# Edits to a minibinder against a Eubacteriales N-acetyltransferase

The target was an N-acetyltransferase from Eubacteriales, possibly a single domain of the protein.

Target sequence: MEQEQGLNIHPLSPELLPLAERFSSGNTYLDGFLQNGDYSLSANIGKTYVFLAEENNEIIGYYNLGMSSVDRIEEVSGNNRYIRMGGAININYFALDERYHRQVYDTLPWGDKIYLSDILLIECLERIEGITNQHIGATFVTLNSTKEGYNLYKRNGFEELEYDMRFTMEDSDHDCTQLYRWVNEDF

The site included a strand and loop spanning target Y105 to I114, a helix bearing I119 to E126, another around N156, and residues near both chain ends. The binder had 63 residues and three helices.

Starting binder sequence: MSPEELERRFLLFAEWAREKKANGESKKILRKFIEPMRVQILRYSKKEKYLKRLKELAKEVLS

Structure prediction before any mutation:
């Protein structure tokens, strides 16, 4: 049997939650979401997946996936109309423990670095593609990016919403930039 | 990025990916390295043929 060599990522469960005790992303909001099981285990919010350290003794990264959609705003006879462009899977939260920020996973032949955060995001996007291929259709992946995460998402194919686009439901954080990409562009 | 630099990067990437496959890199991991190249093609090229070339390379190295 061929050994898969990927990140050690699992759905969050009550048994795994204690491993989040020392998780520190540098953002207390992201830390608090994971560490409070009323939120991170809640199906009403989304599904949390956790990245375990090699010894399986602590959580060092996570993301949470939920549902959204992308709409286009069109003005017709003085009223706004929302035209559904497509359903979306939203990355509600995405975080890596700060000990692993800027940790290089590999270097491309022309010198660009691939960071551990890039690999976690790529694993997240592959999971989303798997969901849309096998379980529930969606056209887009959406997220609200902090300033700290912006470059990570942009280098991984995310773009800002166009002037007449919006997510169906706005998130509460006013200092984020709304980003989107296609679940899977053909190749 | 110039068209010449994109071509250089694609050829370097193709050689690099083939070597990773030859050295036993798992398909799941190889797939993750194709994504950065795809993003550069979409960002810097108007030509569908690069996506086709990447698709052919992916079939070769992920087979």
């Amino acid at each position: 049997m061929e050994q898969e060599q990927g990140l050690n990522i699992h759905p969050l469960s009550p048994e795994l939650l204690p491993l989040a005790e020392r998780f520190s992303s540098g953002n207390t909001y992201l830390d608090g979401f994971l560490q409070n099981g009323d939120y991170s285990l809640s199906a009403n919010i989304g599904k949390t997946y956790v990245f375990l350290a090699e010894e399986n003794n602590e959580i060092i990264g996570y993301y949470n996936l939920g549902m959204s959609s992308v709409d286009r705003i069109e003005e017709v006879s003085g009223n706004n109309r929302y035209i559904r462009m497509g359903g979306a899977i939203n990355i509600n939260y995405f975080a890596l423990d700060e000990r692993y920020h800027r940790q290089v996973y590999d270097t491309l032949p022309w010198g660009d670095k691939i960071y551990l955060s890039d690999i976690l995001l790529i694993e997240c996007l592959e999971r989303i593609e798997g969901i849309t291929n096998q379980h529930i259709g969606a056209t887009f992946v959406t997220l609200n990016s902090t300033k700290e995460g912006y470059n990570l998402y942009k280098r991984n194919g995310f773009e800002e919403l166009e002037y007449d686009m919006r997510f169906t439901m706005e998130d509460s954080d006013h200092d984020c930039t709304q980003l989107y990409r296609w679940v899977n562009e053909d190749f | 990025m110039s068209p010449e630099e994109l071509e250089r990067r694609f050829l370097l990437f193709a050689e690099w990916a083939r070597e990773k496959k030859a050295n036993g890199e798992s398909k799941k991991i190889l797939r993750k390295f194709i994504e950065p190249m795809r993003v550069q093609i979409l960002r810097y090229s108007k030509k569908e043929k690069y996506l086709k070339r990447l698709k052919e390379l992916a079939k070769e190295v992920l087979s």

All structures and binding outcomes were computed, and none was measured in the laboratory. Each design was built on and compared with the best so far, called the reference. Edited positions belong to the binder.

## Design 1: F8, F12 and W35

Together, R to F at position 8, L to F at position 12 and E to W at position 35 were predicted to disfavor binding. In helix 1, R8 and L12 had only grazed target W110 and P109. In helix 2, E35 had rested on target I122 and paired with R181, a salt bridge tryptophan cannot make. The new complex could not be modelled confidently, leaving the cause open.

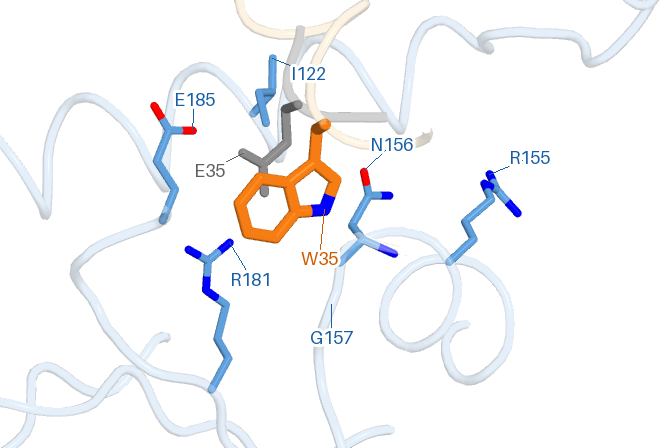
E to W at position 35 near target I122 and R181, with the old side chain gray, the new one orange and target residues blue. Only one of the repeated predictions is pictured each time, with dashes for its possible hydrogen bonds; the text goes by what most predictions agree on, which may be fewer bonds.

## Design 2: M9, F12 and I33

The binder with R to M at position 9, L to F at position 12 and F to I at position 33 was a weaker predicted hit than the reference. R9 had lain against target W110 and formed a salt bridge with D112, while F33 in helix 2 had covered target Y105, D106 and I114. No reliable placement emerged. Losing the charge or the ring may have mattered.

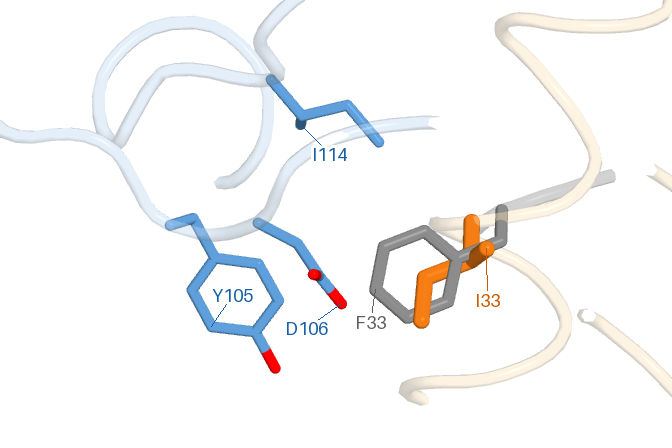
F to I at position 33, with target Y105, D106 and I114.

## Design 3: R32 and F38

The binder bearing K to R at position 32 and R to F at position 38 underperformed the reference in the prediction. K32 had stretched across target I119, I122 and E123 and paired with E126. R38, also in helix 2, had paired with target E185 and touched F187. The first edit preserved a charge and the second removed one, but the new binding geometry was too uncertain to separate their effects.

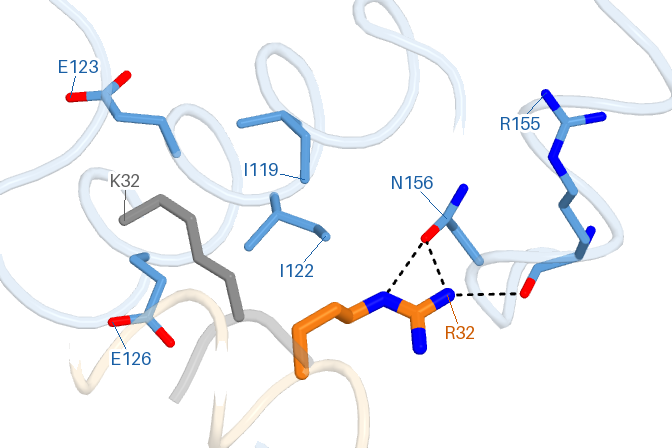
K to R at position 32, with target I119, I122, E123 and E126.

## Design 4: N13

Taken on its own, F to N at position 13 was predicted to disfavor binding. F13 in helix 1 had packed against target W110, and the variant had no dependable docked structure. A small polar amide probably could not replace a nonpolar ring against the tryptophan.

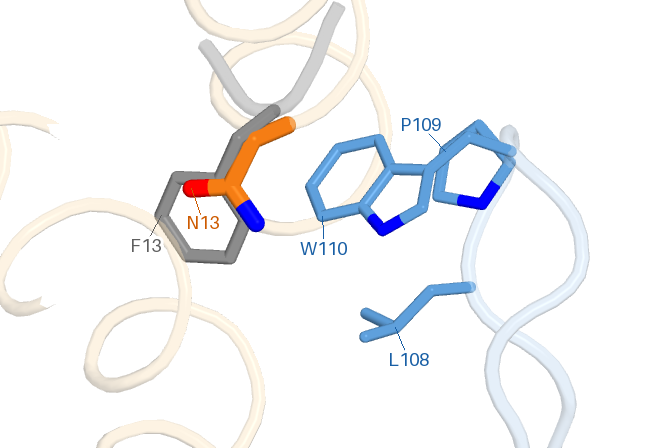
F to N at position 13, with target L108, P109 and W110.

## Design 5: M29, T39 and E46

With I to M at position 29, V to T at position 39 and K to E at position 46, the binder was a much stronger predicted hit and became the reference. In helix 2, I29 had touched target Q5, whereas M29 reached G6, Y105 and I119. T39 kept the valine's contact with target N156 but not G157, and loop position 46 made no steady contact either way.

Binder F33 lost target D106, and binder E35 lost its salt bridge with R181. The long, flexible methionine reaching a hydrophobic patch plausibly outweighed these losses, although it was not tested alone.

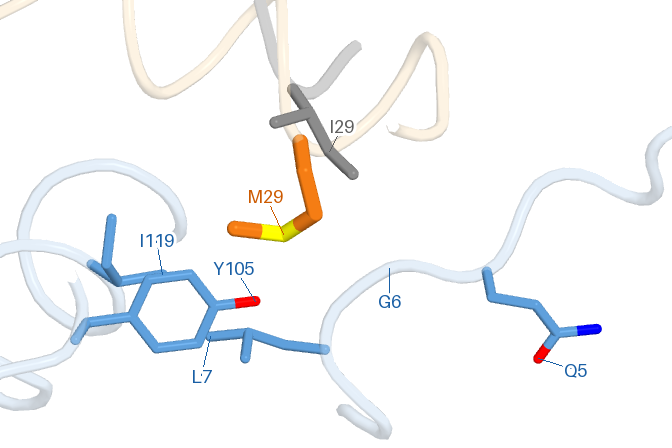
I to M at position 29, with target Q5, G6, Y105 and I119.

## Design 6: E37, I39 and Q43

The binder bearing M to E at position 37, T to I at position 39 and R to Q at position 43 fell far below the reference in predicted binding. Within helix 2, M37 had packed against target W110, which E37 hardly reached. Position 39 still met target N156, and position 43 had no stable partner before or after.

Binder R9, K28 and Q40 also lost contacts with target D112, E4 and W110, respectively. Placing a carboxylate beside the tryptophan, near acidic D112, was a likely cause.

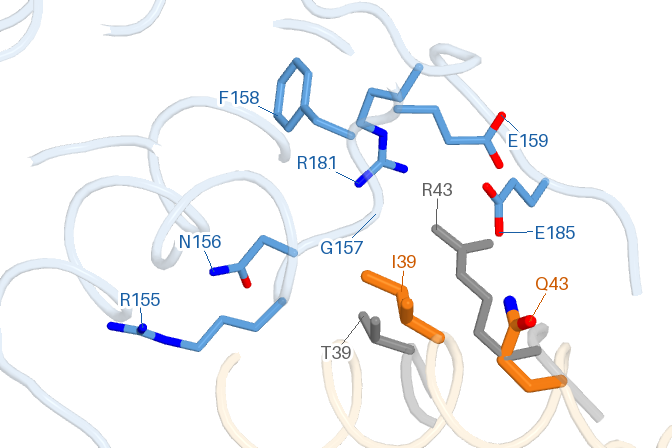
T to I at position 39 and R to Q at position 43, with target R155, N156 and G157.

## Design 7: I12, L32 and P40

In combination, L to I at position 12, K to L at position 32 and Q to P at position 40 were predicted to disfavor binding strongly. L12 had touched target P109, K32 had paired with E126, and Q40 had leaned on W110. The variant could not be placed reliably. Leucine cannot form the salt bridge, and proline may have distorted helix 2.

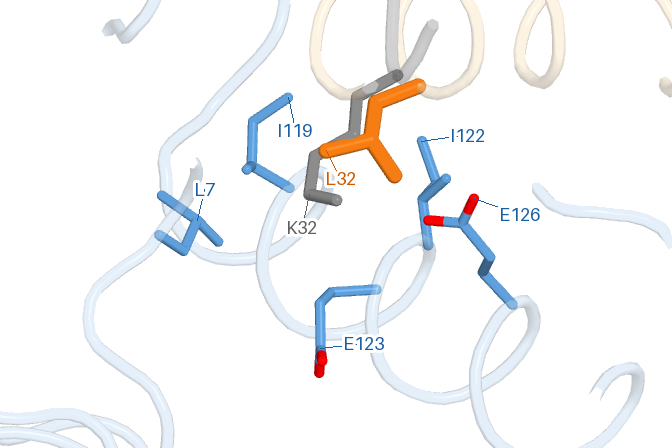
K to L at position 32, with target I119, I122, E123 and E126.

## Design 8: N24 and V40

The binder with G to N at position 24 and Q to V at position 40 was a much weaker predicted hit, and its position on the target was uncertain. G24 lay in a loop without a steady target partner, while Q40 had contacted target W110. Glycine may have eased the turn, and branched valine suits a helix less well than glutamine, so either edit could have acted through the fold.

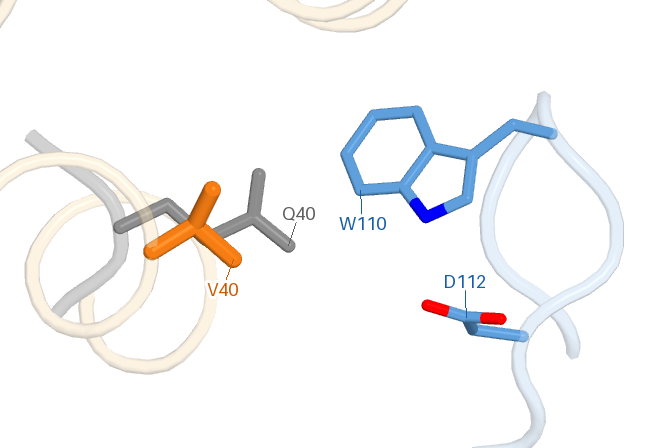
Q to V at position 40, with target W110 and D112.

## Design 9: Q6

The binder bearing L to Q at position 6 outperformed the reference in the prediction and replaced it. Neither side chain at this helix 1 position made lasting contact with the target. Binder L12 gained target W110, while binder Q40 lost W110 and L42 lost E185. These shifts did not clearly explain the gain, which was presumably indirect.

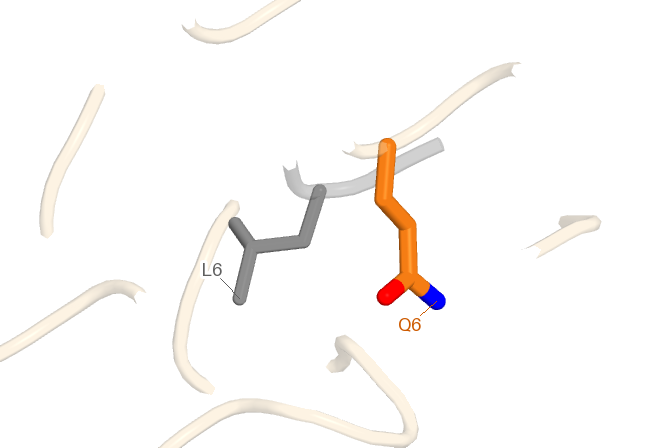
L to Q at position 6, with no target residue close enough to be drawn.

## Design 10: I20 and L28

Jointly, K to I at position 20 and K to L at position 28 were predicted to disfavor binding strongly. K20 in helix 1 had formed a salt bridge with target D106, and K28 in helix 2 had touched target Q5. No trustworthy complex was obtained. Nonpolar side chains probably suited these polar, partly acidic surroundings poorly.

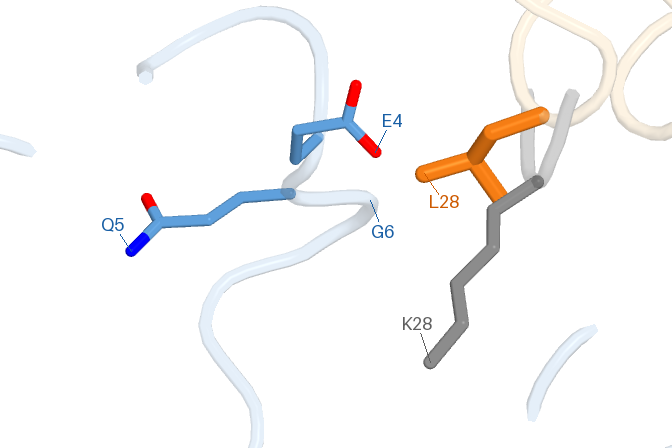
K to L at position 28, with target E4, Q5 and G6.

## Design 11: N28, V32 and P55

With K to N at position 28, K to V at position 32 and K to P at position 55, the binder was a far weaker predicted hit. N28 gave up target Q5 and only brushed E4. V32 kept target I119 and I122 but lost the lysine's salt bridges with E123 and E126. P55 gained target F187, though proline may have strained helix 3.

Binder M29, R31 and Q40 gained contacts, while L12 lost target W110 and T39 lost a hydrogen bond to the target R155 backbone. The result suggested that nonpolar packing alone was insufficient at position 32.

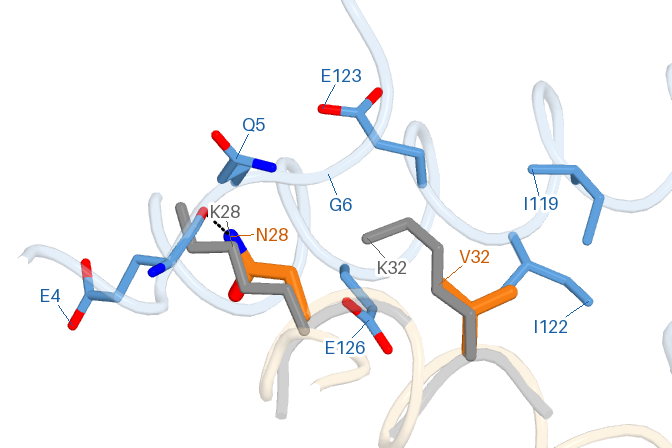
K to V at position 32 and K to N at position 28, with target E4, I119, I122 and E126.

## Design 12: I9, Q38 and R55

The binder bearing R to I at position 9, R to Q at position 38 and K to R at position 55 was predicted to underperform the reference by a wide margin. R9 and R38 had paired with target D112 and E185, whereas K55 had no steady partner. The new arrangement was unresolved, but removing charges on opposite sides of the site was a plausible cause.

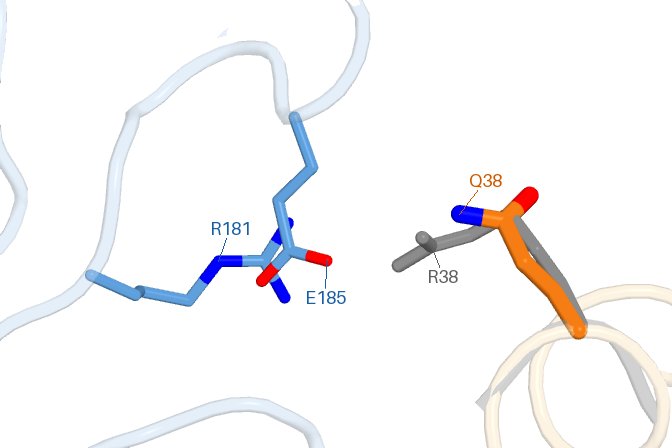
R to Q at position 38, laid onto the earlier design's pose, with target R181 and E185.

## Design 13: H38

By itself, R to H at position 38 was predicted to disfavor binding strongly, and it yielded no confident complex. R38 had paired with target E185 despite lying near positively charged R181. Shorter, mostly neutral histidine probably could not maintain that salt bridge, which apparently outweighed the repulsion.

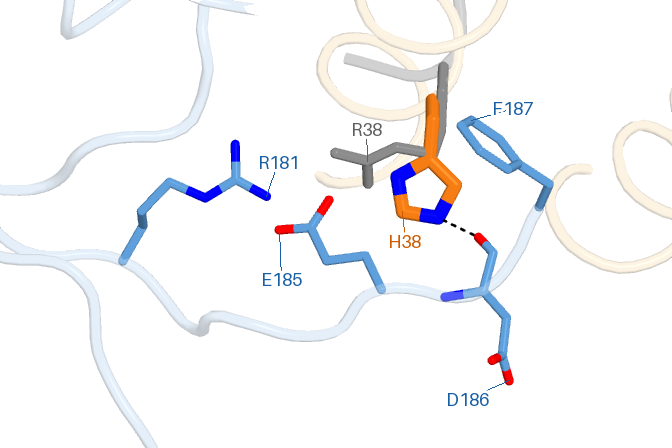
R to H at position 38, with target R181, E185 and F187.

## Design 14: R27 and I36

The binder with K to R at position 27 and P to I at position 36 was a stronger predicted hit and became the reference. R27 just reached target Q3, where K27 had no steady contact. I36 packed against target I114 and I122, as proline had. Binder K28 lost target Q5, and Q40 lost a hydrogen bond to target D112.

Isoleucine may have fitted the hydrophobic patch better while restoring a backbone hydrogen bond in helix 2, but neither edit was tested separately.

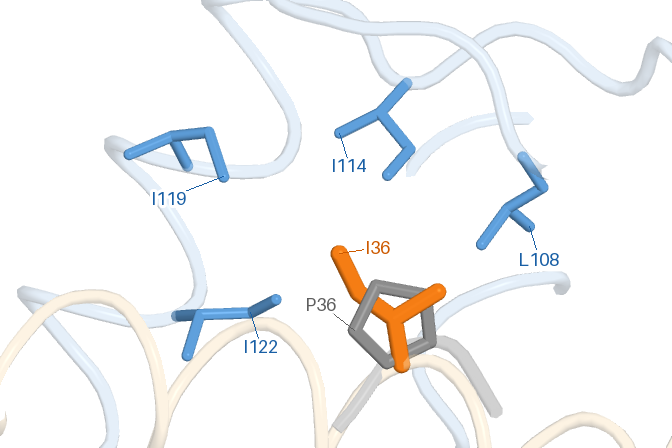
P to I at position 36, with target L108, I114, I119 and I122.

## Design 15: T20 and Y55

The binder bearing K to T at position 20 and K to Y at position 55 greatly underperformed the reference in the prediction. T20 lost the salt bridge with target D106, and Y55 lost the contact K55 had by then made with target F187. Binder F33 gained D106, but L12, F13 and W16 lost target P109, L108 and D106, respectively. K20 may therefore have helped hold helix 1 in place.

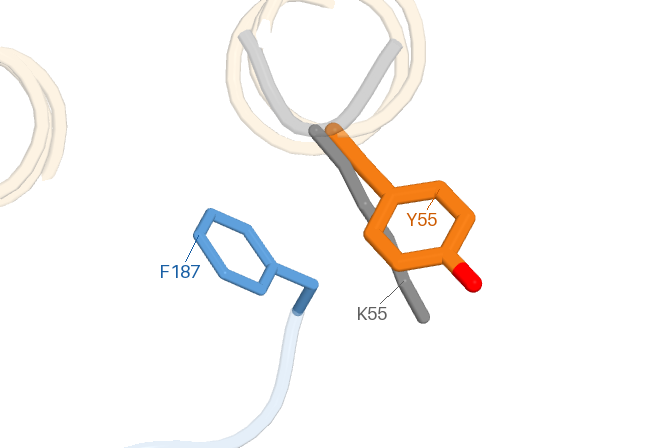
K to Y at position 55, with target F187.

## Design 16: P27 and R42

Together, R to P at position 27 and L to R at position 42 appeared binding-neutral in the prediction, so the reference was retained. At the start of helix 2, P27 grazed target Q5 instead of Q3. Where L42 had scarcely met target E185, R42 formed salt bridges with E185 and D186 and a hydrogen bond to the E185 backbone. Binder L54 lost target F187. That loss, the proline or the cost of desolvating charges may have offset the new pairings.

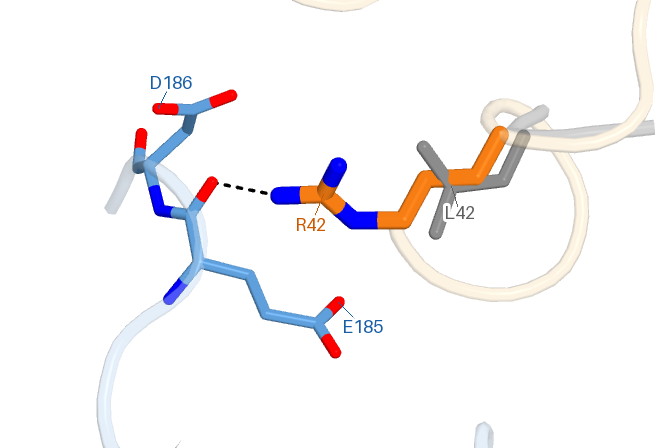
L to R at position 42, with target E185 and D186.

## Design 17: I13, E26 and V27

With F to I at position 13, S to E at position 26 and R to V at position 27, the binder was a much weaker predicted hit. I13 kept target W110 but lost L108. Loop residue S26 had rested on target E4, whereas E26 only skimmed E4 and G6, and V27 had no steady contact.

Binder W16 traded target D106 for I114, L12 lost W110, and R9 lost its salt bridge with D112. A smaller side chain at position 13 and repulsion between the glutamates could both have contributed.

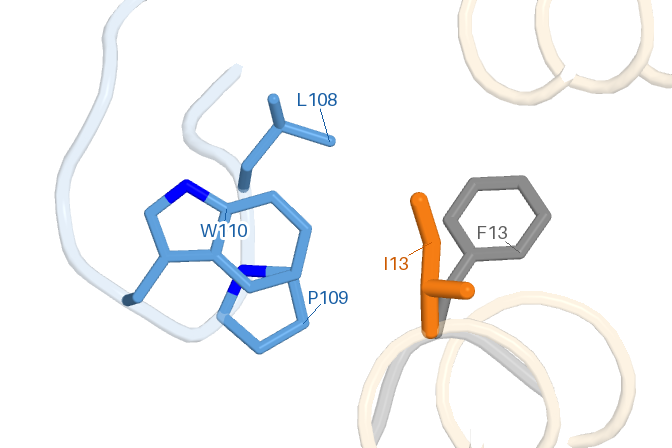
F to I at position 13, with target L108, P109 and W110.

## Final design

Design 14 was the best overall, with a confidently modelled interface and far better predicted binding than the start. It carried Q6, R27, M29, I36, T39 and E46.

Final binder sequence: MSPEEQERRFLLFAEWAREKKANGESRKMLRKFIEIMRTQILRYSEKEKYLKRLKELAKEVLS

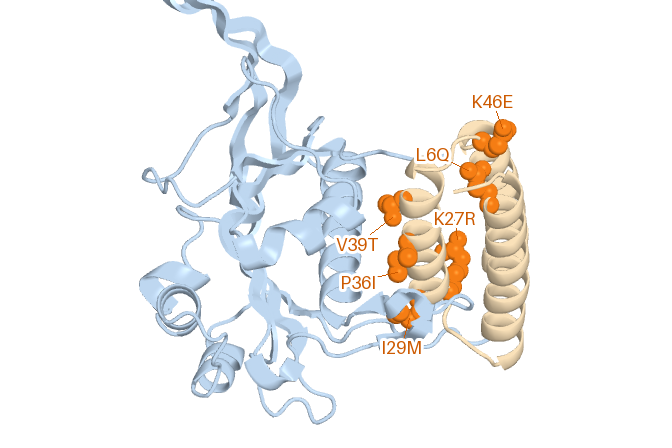
The final complex, with the target pale blue, the binder pale orange and side chains that differ from the start as orange spheres.

## What the predictions favored at this site

The predictions favored a nonpolar center. Binder L12, F13, W16 and M37 covered target L108, P109 and W110, with an aromatic ring preferred at position 13. Binder M29, F33 and I36 covered target Y105, I114, I119 and I122, while I34, L54 and K55 met F187.

Around this center, they favored long, positive side chains facing target acids: R9 with D112, K20 with D106, K32 with E123 and E126, and R38 with E185. Binder E35 paired with target R181. Away from the interface, glutamine was preferred to leucine at position 6.

The clearest edits to avoid, each tested alone, were F to N at position 13 and R to H at position 38. Combined edits also argued, less directly, against removing the other paired positive charges, placing acids beside target W110 or E4, and putting proline or valine at position 40. Extra salt bridges at position 42 came with no net predicted gain.